Side-chain preferences of a nanobody against a Thermogladius DUF3782 protein

A loop aspartate, its negative charge met by a cluster of polar nanobody side chains, distinguishes the site considered here. The target is a DUF3782 domain-containing protein from Thermogladius, and the sequence used may cover only one domain. All structures and outcomes are computed predictions, untested by experiment.

Target sequence: MSSEPVEGEARDPLAHEIQELKLKVGEISDRLDVLSRATMDMKADISKLSSGLESLQREVYKLSESFGHIVEDIARSVLPSILFTKMGVSVESLERRFFELDGKTVEVDIYGLGKRLAEGEAVVVVGEAKARIHGEDVRLFHEKAQRILGHNGCVGDPVLVMYGLYLHPTAIEEAKKRGVSLISPYLELVKLKAPNGGLTGHSQQG

Starting nanobody: EVQLVESGGGVVQPGGSLRLSCVASRIDDDIGRMAWYRQTPGNQRDWLATIVLSGSTNYADSVKGRFTVSRDNAKNTVYLQMNSLRPEDTALYYCRDSFDDYWGQGTLVTVSS

A model of the two together, with the target as the first chain:
């Protein structure tokens, strides 16, 4: 006895519609699986890019910090010659130094003892190096230097200098007000003799 | 070129006070960073005080608390107020343009009984 049912499905409109829906649901399911895998791959890619961006940010920070140290090293290396030729100040060495002020440690990039050549007067040199110097940088440096000089005392007429690769016009104005010498590779050759007349270059008959 | 003329020196008793003035001529409007020095017989010029254009000051330890430097930019004049004077303060007092190395002729201060 065969229990094969003769197909009534070909004549049953509900059975046909149900079968068509099953096929469409299957196709939608397959497309959802493909989309789900694509979405998961994109999430993995975004995670890798986010991690790569964080790593790159760390490397940029390290480079920026290393560049700052290079500018400081250059300043300490070249400033003794510039102080001698342009400002009549002889120093043996310039170094980083730390001070205890009001219970806090204050760091100075450039510190040394020297002499004014004309008088043999002992002087203190205090300085800072930055790649780019704006007027606020000059103000903050001057305030820090004055605190150090007020606490430690002054040996002679102190020498305040800033070394930078770029000098913003606001820095020049602030330096004149505060008696800070600004030095750069470019300006030192031409313009930073002294606020009193070196900038004009017209030192003839007074 | 800047010409500097000091005045206000004289004879004073120990513990007294004296005010020195330094007038700068305006050759090119260059009055900026100014300093006071003194010289005793024996050829040593000692730095005393500095004042910058903004009015900030620095003092030698030997005079800190007794001497005060000030300026009047409208008159191109820098002052040194000396208080609690001692015989050791007897000297020739100079003002100086610190950047261009101009000096005045000096004014004599004598502190004696």
């Amino acid at each position: 006895m065969s229990s094969e049912p003769v197909e009534g499905e070909a004549r049953d409109p509900l059975a046909h519609e149900i079968q068509e829906l099953k096929l469409k649901v299957g196709e939608i399911s397959d497309r959802l699986d493909v989309l789900s895998r694509a979405t998961m791959d994109m999430k993995a890619d975004i995670s890798k890019l986010s991690s790569g961006l964080e790593s790159l940010q760390r490397e940029v920070y390290k480079l920026s910090e290393s560049f700052g140290h290079i500018v400081e090293d250059i300043a300490r290396s070249v400033l003794p010659s510039i102080l001698f030729t342009k400002m009549g100040v002889s120093v043996e060495s310039l170094e980083r130094r730390f001070f205890e002020l009001d219970g806090k440690t204050v760091e100075v990039d450039i510190y040394g003892l020297g002499k004014r050549l004309a008088e043999g007067e002992a002087v203190v040199v205090v300085g800072e190096a930055k790649a780019r110097i704006h007027g606020e940088d000059v103000r903050l440096f001057h305030e820090k230097a004055q605190r150090i000089l007020g606490h430690n005392g002054c040996v002679g007429d102190p020498v305040l200098v800033m070394y930078g690769l770029y000098l913003h016009p606001t820095a020049i104005e602030e330096a004149k007000k505060r008696g800070v010498s600004l030095i750069s590779p470019y300006l030192e050759l031409v313009k930073l003799k002294a606020p009193n007349g070196g900038l004009t270059g017209h030192s003839q008959q007074g | 070129e800047v010409q500097l003329v000091e005045s206000g020196g004289g004879v004073v008793q120990p513990g007294g006070s004296l005010r020195l003035s330094c007038v700068a001529s305006r050759i090119d409007d260059d009055i900026g960073r100014m300093a006071w020095y003194r010289q005793t017989p024996g050829n040593q010029r000692d730095w005393l005080a500095t004042i910058v254009l903004s009015g900030s000051t620095n003092y030698a330890d030997s005079v800190k608390g007794r001497f005060t430097v000030s300026r009047d930019n409208a008159k191109n004049t820098v002052y040194l107020q000396m208080n609690s004077l001692r015989p050791e303060d007897t000297a020739l007092y100079y003002c100086r343009d610190s950047f261009d190395d101009y000096w005045g002729q000096g004014t004599l201060v004598t502190v004696s009984s």

Numbering runs sequentially along each chain, without an antibody scheme. Initially, that aspartate, target Asp157, forms a salt bridge with binder Arg33 and hydrogen bonds with binder Thr50 and Ser98. The binder's CDR2 loop lies against target Lys177, Arg178 and Gly179. Each mutant is made from, and compared with, the best design so far, called the working design.

1. Changing aspartate 30 to proline in CDR1 makes the modelled interaction far weaker. Asp30 has no stable contact with the target, yet the mutant cannot be placed reliably. Lost contacts do not explain this; proline may restrict the loop's backbone unfavorably.

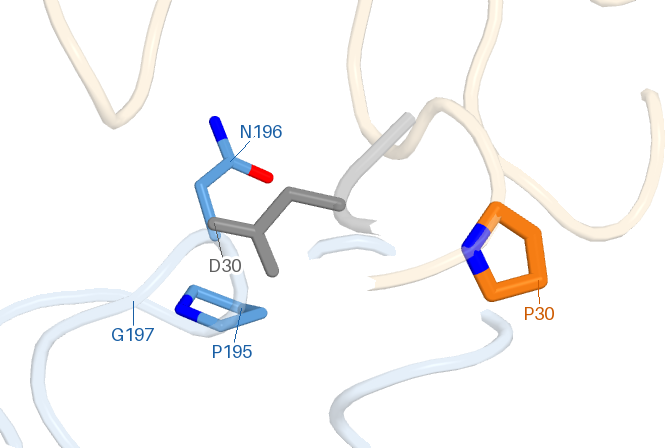
Aspartate 30 to proline, overlaid on the earlier pose, with the old side chain gray, the new one orange, and target Pro195, Asn196 and Gly197 blue. Throughout, dashed lines are the polar contacts of just the one model drawn; the discussion ignores those that don't recur across predictions.

2. Aspartate 29 to glutamate in CDR1, with aspartate 101 to asparagine in CDR3, ranks far higher and becomes the working design. Position 29 has no lasting partner before or after. Asp101 sits near the similarly charged target Glu119, which neutral Asn101 only grazes. The binder shifts, and its Asn58 leaves target Pro158. Relief of repulsion is a plausible cause, although neither substitution is tested alone.

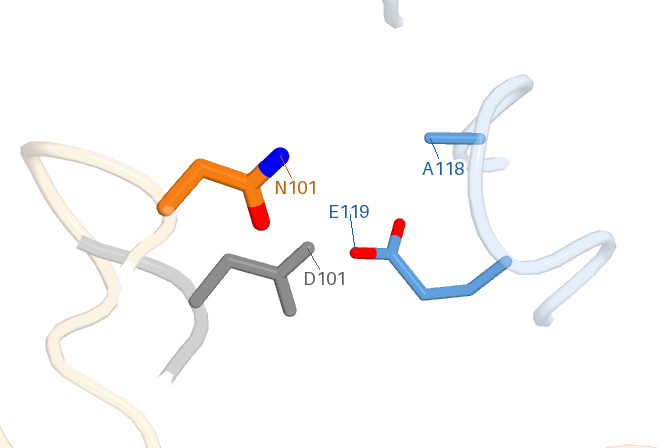
Aspartate 101 to asparagine, with target Ala118 and Glu119.

3. Asparagine 58 to leucine in CDR2 ranks about level and is not kept. A hydrogen bond to target Gln146 gives way to packing against Gln146, Leu149 and Pro158. As the pose adjusts, binder Arg96 gains a salt bridge to target Glu121 and binder Phe99 meets Lys193, while binder Trp47 and Ser56 lose Pro158 and Gln146, respectively. Gains and losses appear to cancel.

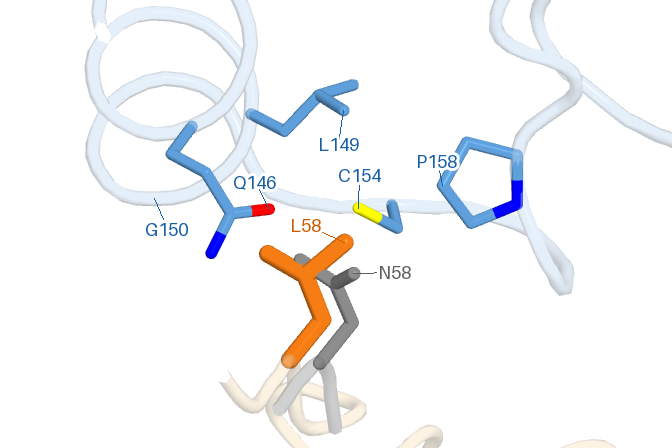
Asparagine 58 to leucine, with target Gln146, Leu149 and Pro158.

4. With serine 54 changed to aspartate in CDR2, the nanobody is predicted to bind worse, so serine stays. Ser54 rests against target Lys177, their backbones hydrogen bonded. Asp54 instead forms a salt bridge with target Arg178, and the displaced binder loses its Ser56 bond to Gln146. The new charge pair apparently cannot repay the loss of close backbone pairing.

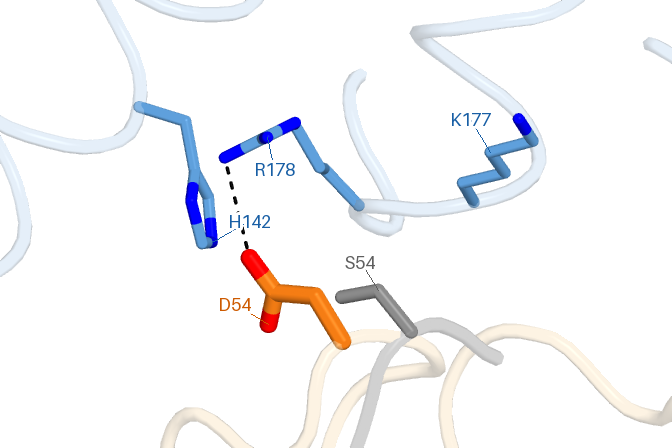
Serine 54 to aspartate, with target His142, Lys177 and Arg178.

5. A mutant combining isoleucine 27 to arginine and glutamate 29 to tyrosine in CDR1 with arginine 96 to glycine in CDR3 scores far below the working design. No dependable pose emerges, and it is discarded. Of the original residues, only Arg96 steadily engages the target, pairing with Glu119 despite the nearby positive Arg116. Losing that salt bridge may matter, but the effects cannot be separated.

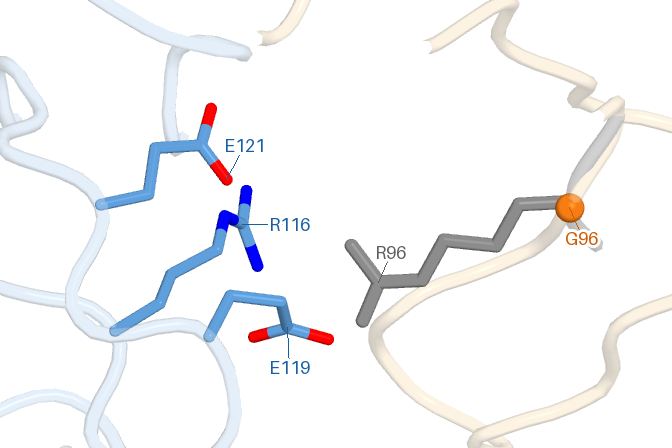
Arginine 96 to glycine, overlaid on the earlier pose, with target Arg116, Glu119 and Glu121.

6. Leucine 53 to valine and serine 54 to alanine in CDR2, with phenylalanine 99 to isoleucine in CDR3, are favored by the calculation and carried forward. Both smaller CDR2 residues preserve the packing and backbone hydrogen bonds with target Lys177, while position 99 moves from target Gly179 to Leu192. In the shifted pose, binder Asn58 regains Pro158, but binder Arg33 loses Gly179 and Ser56 loses Gln146. No single substitution can be credited.

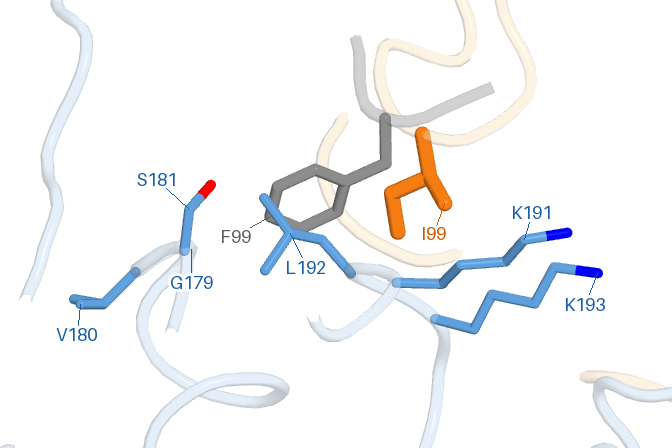
Phenylalanine 99 to isoleucine, with target Gly179, Leu192 and Lys193.

7. Together, arginine 33 to glutamine in CDR1, alanine 54 to proline in CDR2 and tyrosine 102 to valine in CDR3 rank far lower and are dropped. The mutant's placement is uncertain. Previously, Arg33 holds target Asp157 and the Pro158 backbone, Ala54 pairs with Lys177, and Tyr102 contacts target Gln204 and Gln205. Glutamine lacks the charge, proline the backbone amide hydrogen and valine the hydroxylated ring, so each could contribute.

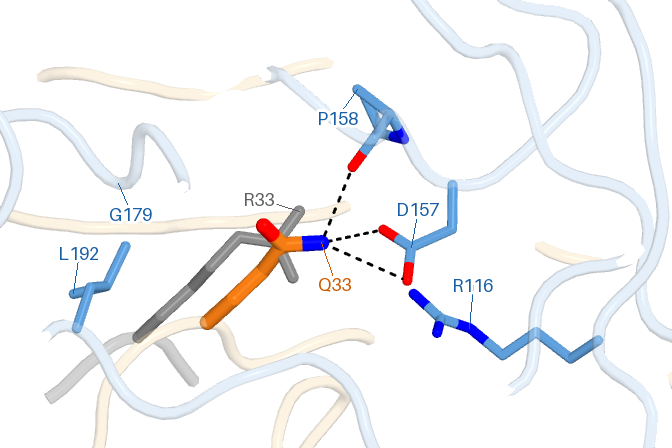
Arginine 33 to glutamine, with target Arg116, Asp157 and Pro158.

8. Changing aspartate 28 to glutamate and glutamate 29 to methionine in CDR1 weakens the modelled interaction, and neither is retained. In the working design, Asp28 brushes target Asn196, and Glu29 now forms a salt bridge with target Lys193. Neither replacement finds a steady partner. The lost charge pair may be responsible, even though a shift lets binder Arg96 reach target Glu121.

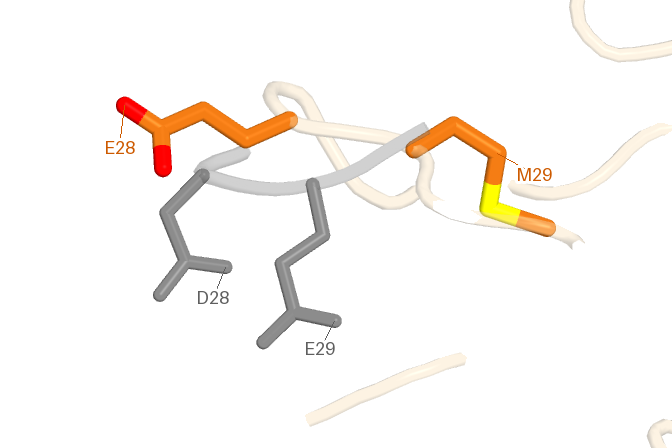
Aspartate 28 to glutamate and glutamate 29 to methionine, with the old binder overlaid on the new pose and no target residue near enough to draw.

9. Arginine 26 to tryptophan in CDR1, with valine 53 to histidine and alanine 54 to serine in CDR2, is predicted to bind far worse and is set aside. Arg26 has no persistent contact, whereas Val53 and Ala54 lie against target Lys177; the mutant has no trustworthy pose. Since earlier designs accommodate Ser54, suspicion falls on the two aromatic replacements.

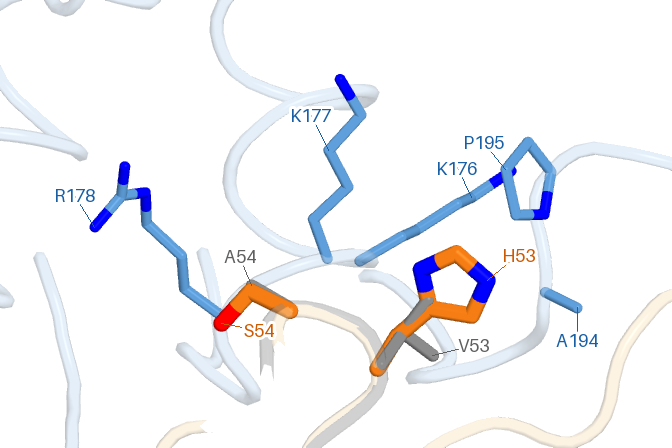
Valine 53 to histidine and alanine 54 to serine, overlaid on the earlier pose, with target Lys176, Lys177 and Arg178.

10. Glycine 32 to serine and arginine 33 to isoleucine in CDR1, with aspartate 100 to glycine in CDR3, are strongly disfavored by the calculation and not adopted. Gly32 only skims target Leu192 and Ala194, but Arg33 and Asp100 form salt bridges with target Asp157 and Lys193, respectively. Removing those charges may explain why no convincing complex is found.

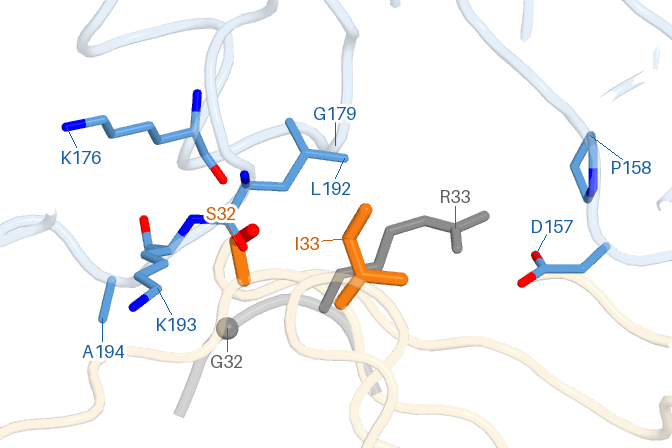
Arginine 33 to isoleucine and glycine 32 to serine, overlaid on the earlier pose, with target Asp157, Pro158 and Leu192.

11. Alone, glycine 32 to serine scores above the working design and replaces it. Glancing contacts give way to packing against target Lys176 and a hydrogen bond to its backbone, while binder Arg33 recovers Gly179. A small polar residue seems to suit this spot, which suggests that the preceding mutant suffers from its other substitutions.

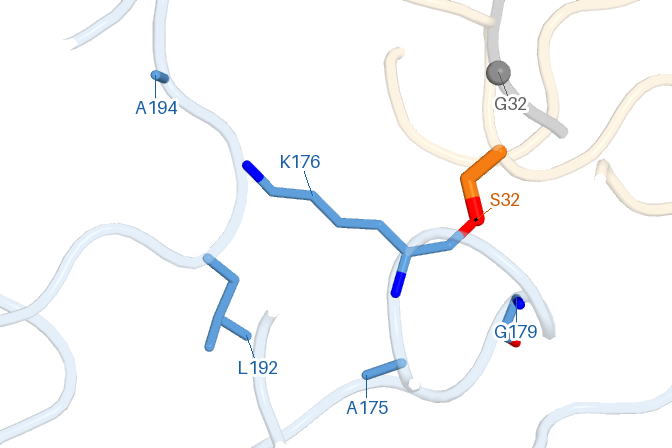
Glycine 32 to serine, with target Lys176, Gly179, Leu192 and Ala194.

12. Valine 53 to leucine with asparagine 58 to leucine, both in CDR2, leaves predicted binding about the same, and the working design stands. Leu53 keeps valine's contacts with target Lys177, as is reasonable for a pairing made through the backbone. Leu58 exchanges the Gln146 hydrogen bond and Cys154 contact for nonpolar packing against target Leu149 and Pro158.

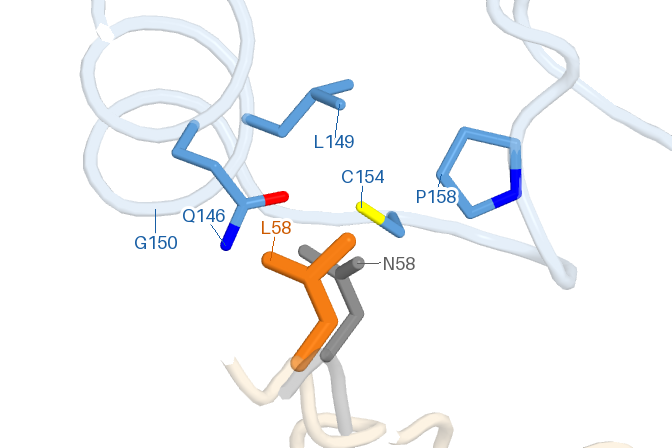
Asparagine 58 to leucine, with target Gln146, Leu149, Cys154 and Pro158.

13. With valine 52 changed to aspartate in CDR2 and aspartate 100 to glutamine in CDR3, the modelled interaction gets far weaker, and both are rejected. Asp52 still lies against target Arg178 and adds a hydrogen bond to His142, while Gln100 loses the Lys193 salt bridge. The binder moves: its Ile99 reaches Gly179, but Ala54 stops packing against Lys177 and Thr57 loses its backbone bond to Gln146. A charge at position 52 may unseat CDR2, though its effect is not isolated.

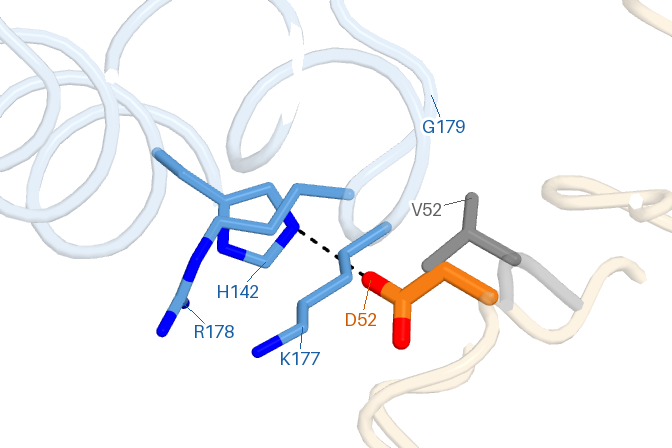
Valine 52 to aspartate, with target His142, Lys177 and Arg178.

14. The CDR3 substitutions arginine 96 to phenylalanine, aspartate 97 to threonine and aspartate 100 to tryptophan rank far lower and are not kept. Asp97 has no regular partner, but Arg96 and Asp100 pair with target Glu119 and Lys193. Bulky, uncharged rings cannot reproduce those salt bridges, which may be why the mutant finds no settled position.

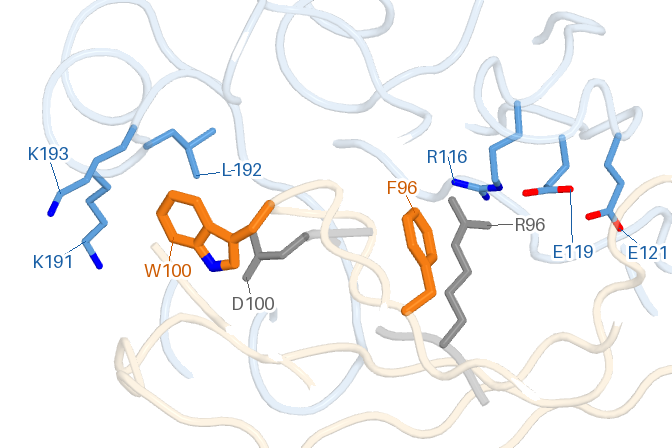
Aspartate 100 to tryptophan and arginine 96 to phenylalanine, overlaid on the earlier pose, with target Glu119 and Lys193.

15. Asparagine 58 to leucine, made alone in the current working design, scores about level with it, so asparagine remains. Leucine packs against target Gln146, Leu149 and Pro158 in place of asparagine's hydrogen bond and Cys154 contact. Binder Asp100 also loses its salt bridge to Lys193, suggesting that this pair is dispensable or can be offset.

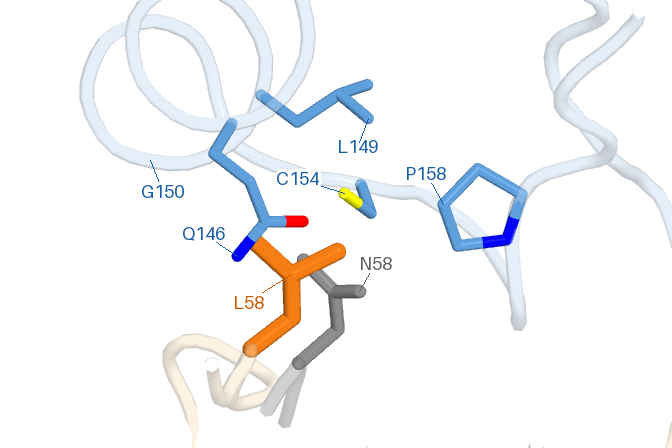
Asparagine 58 to leucine, beside target Gln146, Leu149, Cys154 and Pro158.

16. Arginine 33 to threonine in CDR1, valine 53 to glutamine in CDR2 and isoleucine 99 to lysine in CDR3 give a mutant predicted to bind far worse, leaving the working design unchanged. It cannot be positioned with confidence. Ile99 by now has no steady contact, whereas Val53 pairs with target Lys177 and Arg33 engages Asp157, Pro158 and Gly179. Loss of the arginine is a likely but unproven cause.

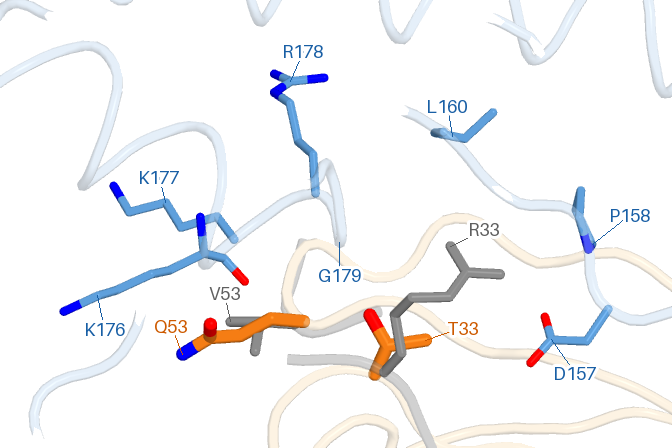
Arginine 33 to threonine and valine 53 to glutamine, overlaid on the earlier pose, with target Asp157, Pro158 and Lys177.

The best design overall is mutant 11, which ranks far above the start and has a confidently predicted interface. It carries Glu29 and Asn101 from mutant 2, Val53, Ala54 and Ile99 from mutant 6, and its own Ser32.

Final nanobody: EVQLVESGGGVVQPGGSLRLSCVASRIDEDISRMAWYRQTPGNQRDWLATIVVAGSTNYADSVKGRFTVSRDNAKNTVYLQMNSLRPEDTALYYCRDSIDNYWGQGTLVTVSS

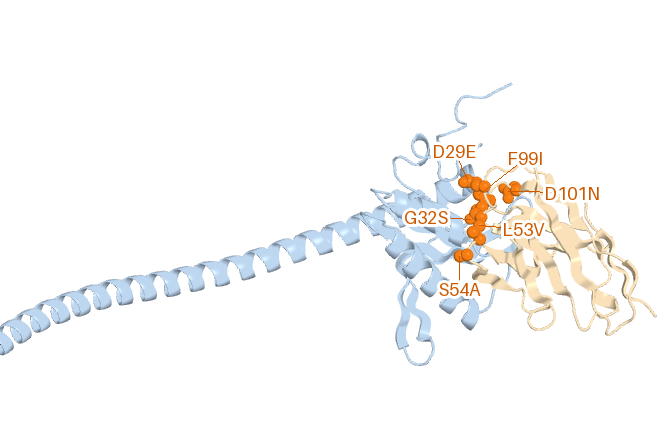
The whole final complex, with the target pale blue, the binder pale orange, and side chains that differ from the start as orange spheres.

Against this target, the predictions favor a binder that surrounds Asp157 with a positive Arg33 and the hydroxyls of Thr50 and Ser98. They also favor compact, uncharged residues at binder positions 52 to 54, which rest against target Arg178 and pair with the Lys177 backbone, and a serine at 32 to reach the Lys176 backbone. Position 53 accepts valine or leucine, and position 58 asparagine or leucine. The framework aromatics Tyr37, Trp47 and Trp103 supply packing, although they are never varied.

In the preferred charge pattern, binder Glu29 and Asp100 face target lysines, while Arg96 pairs with target Glu119 and position 101 stays neutral. The predictions argue directly against proline at 30 and aspartate at 54. On the less certain evidence of combined substitutions, they also discourage removing Arg33 or Arg96, placing an acid at 52, and putting larger polar side chains at 53.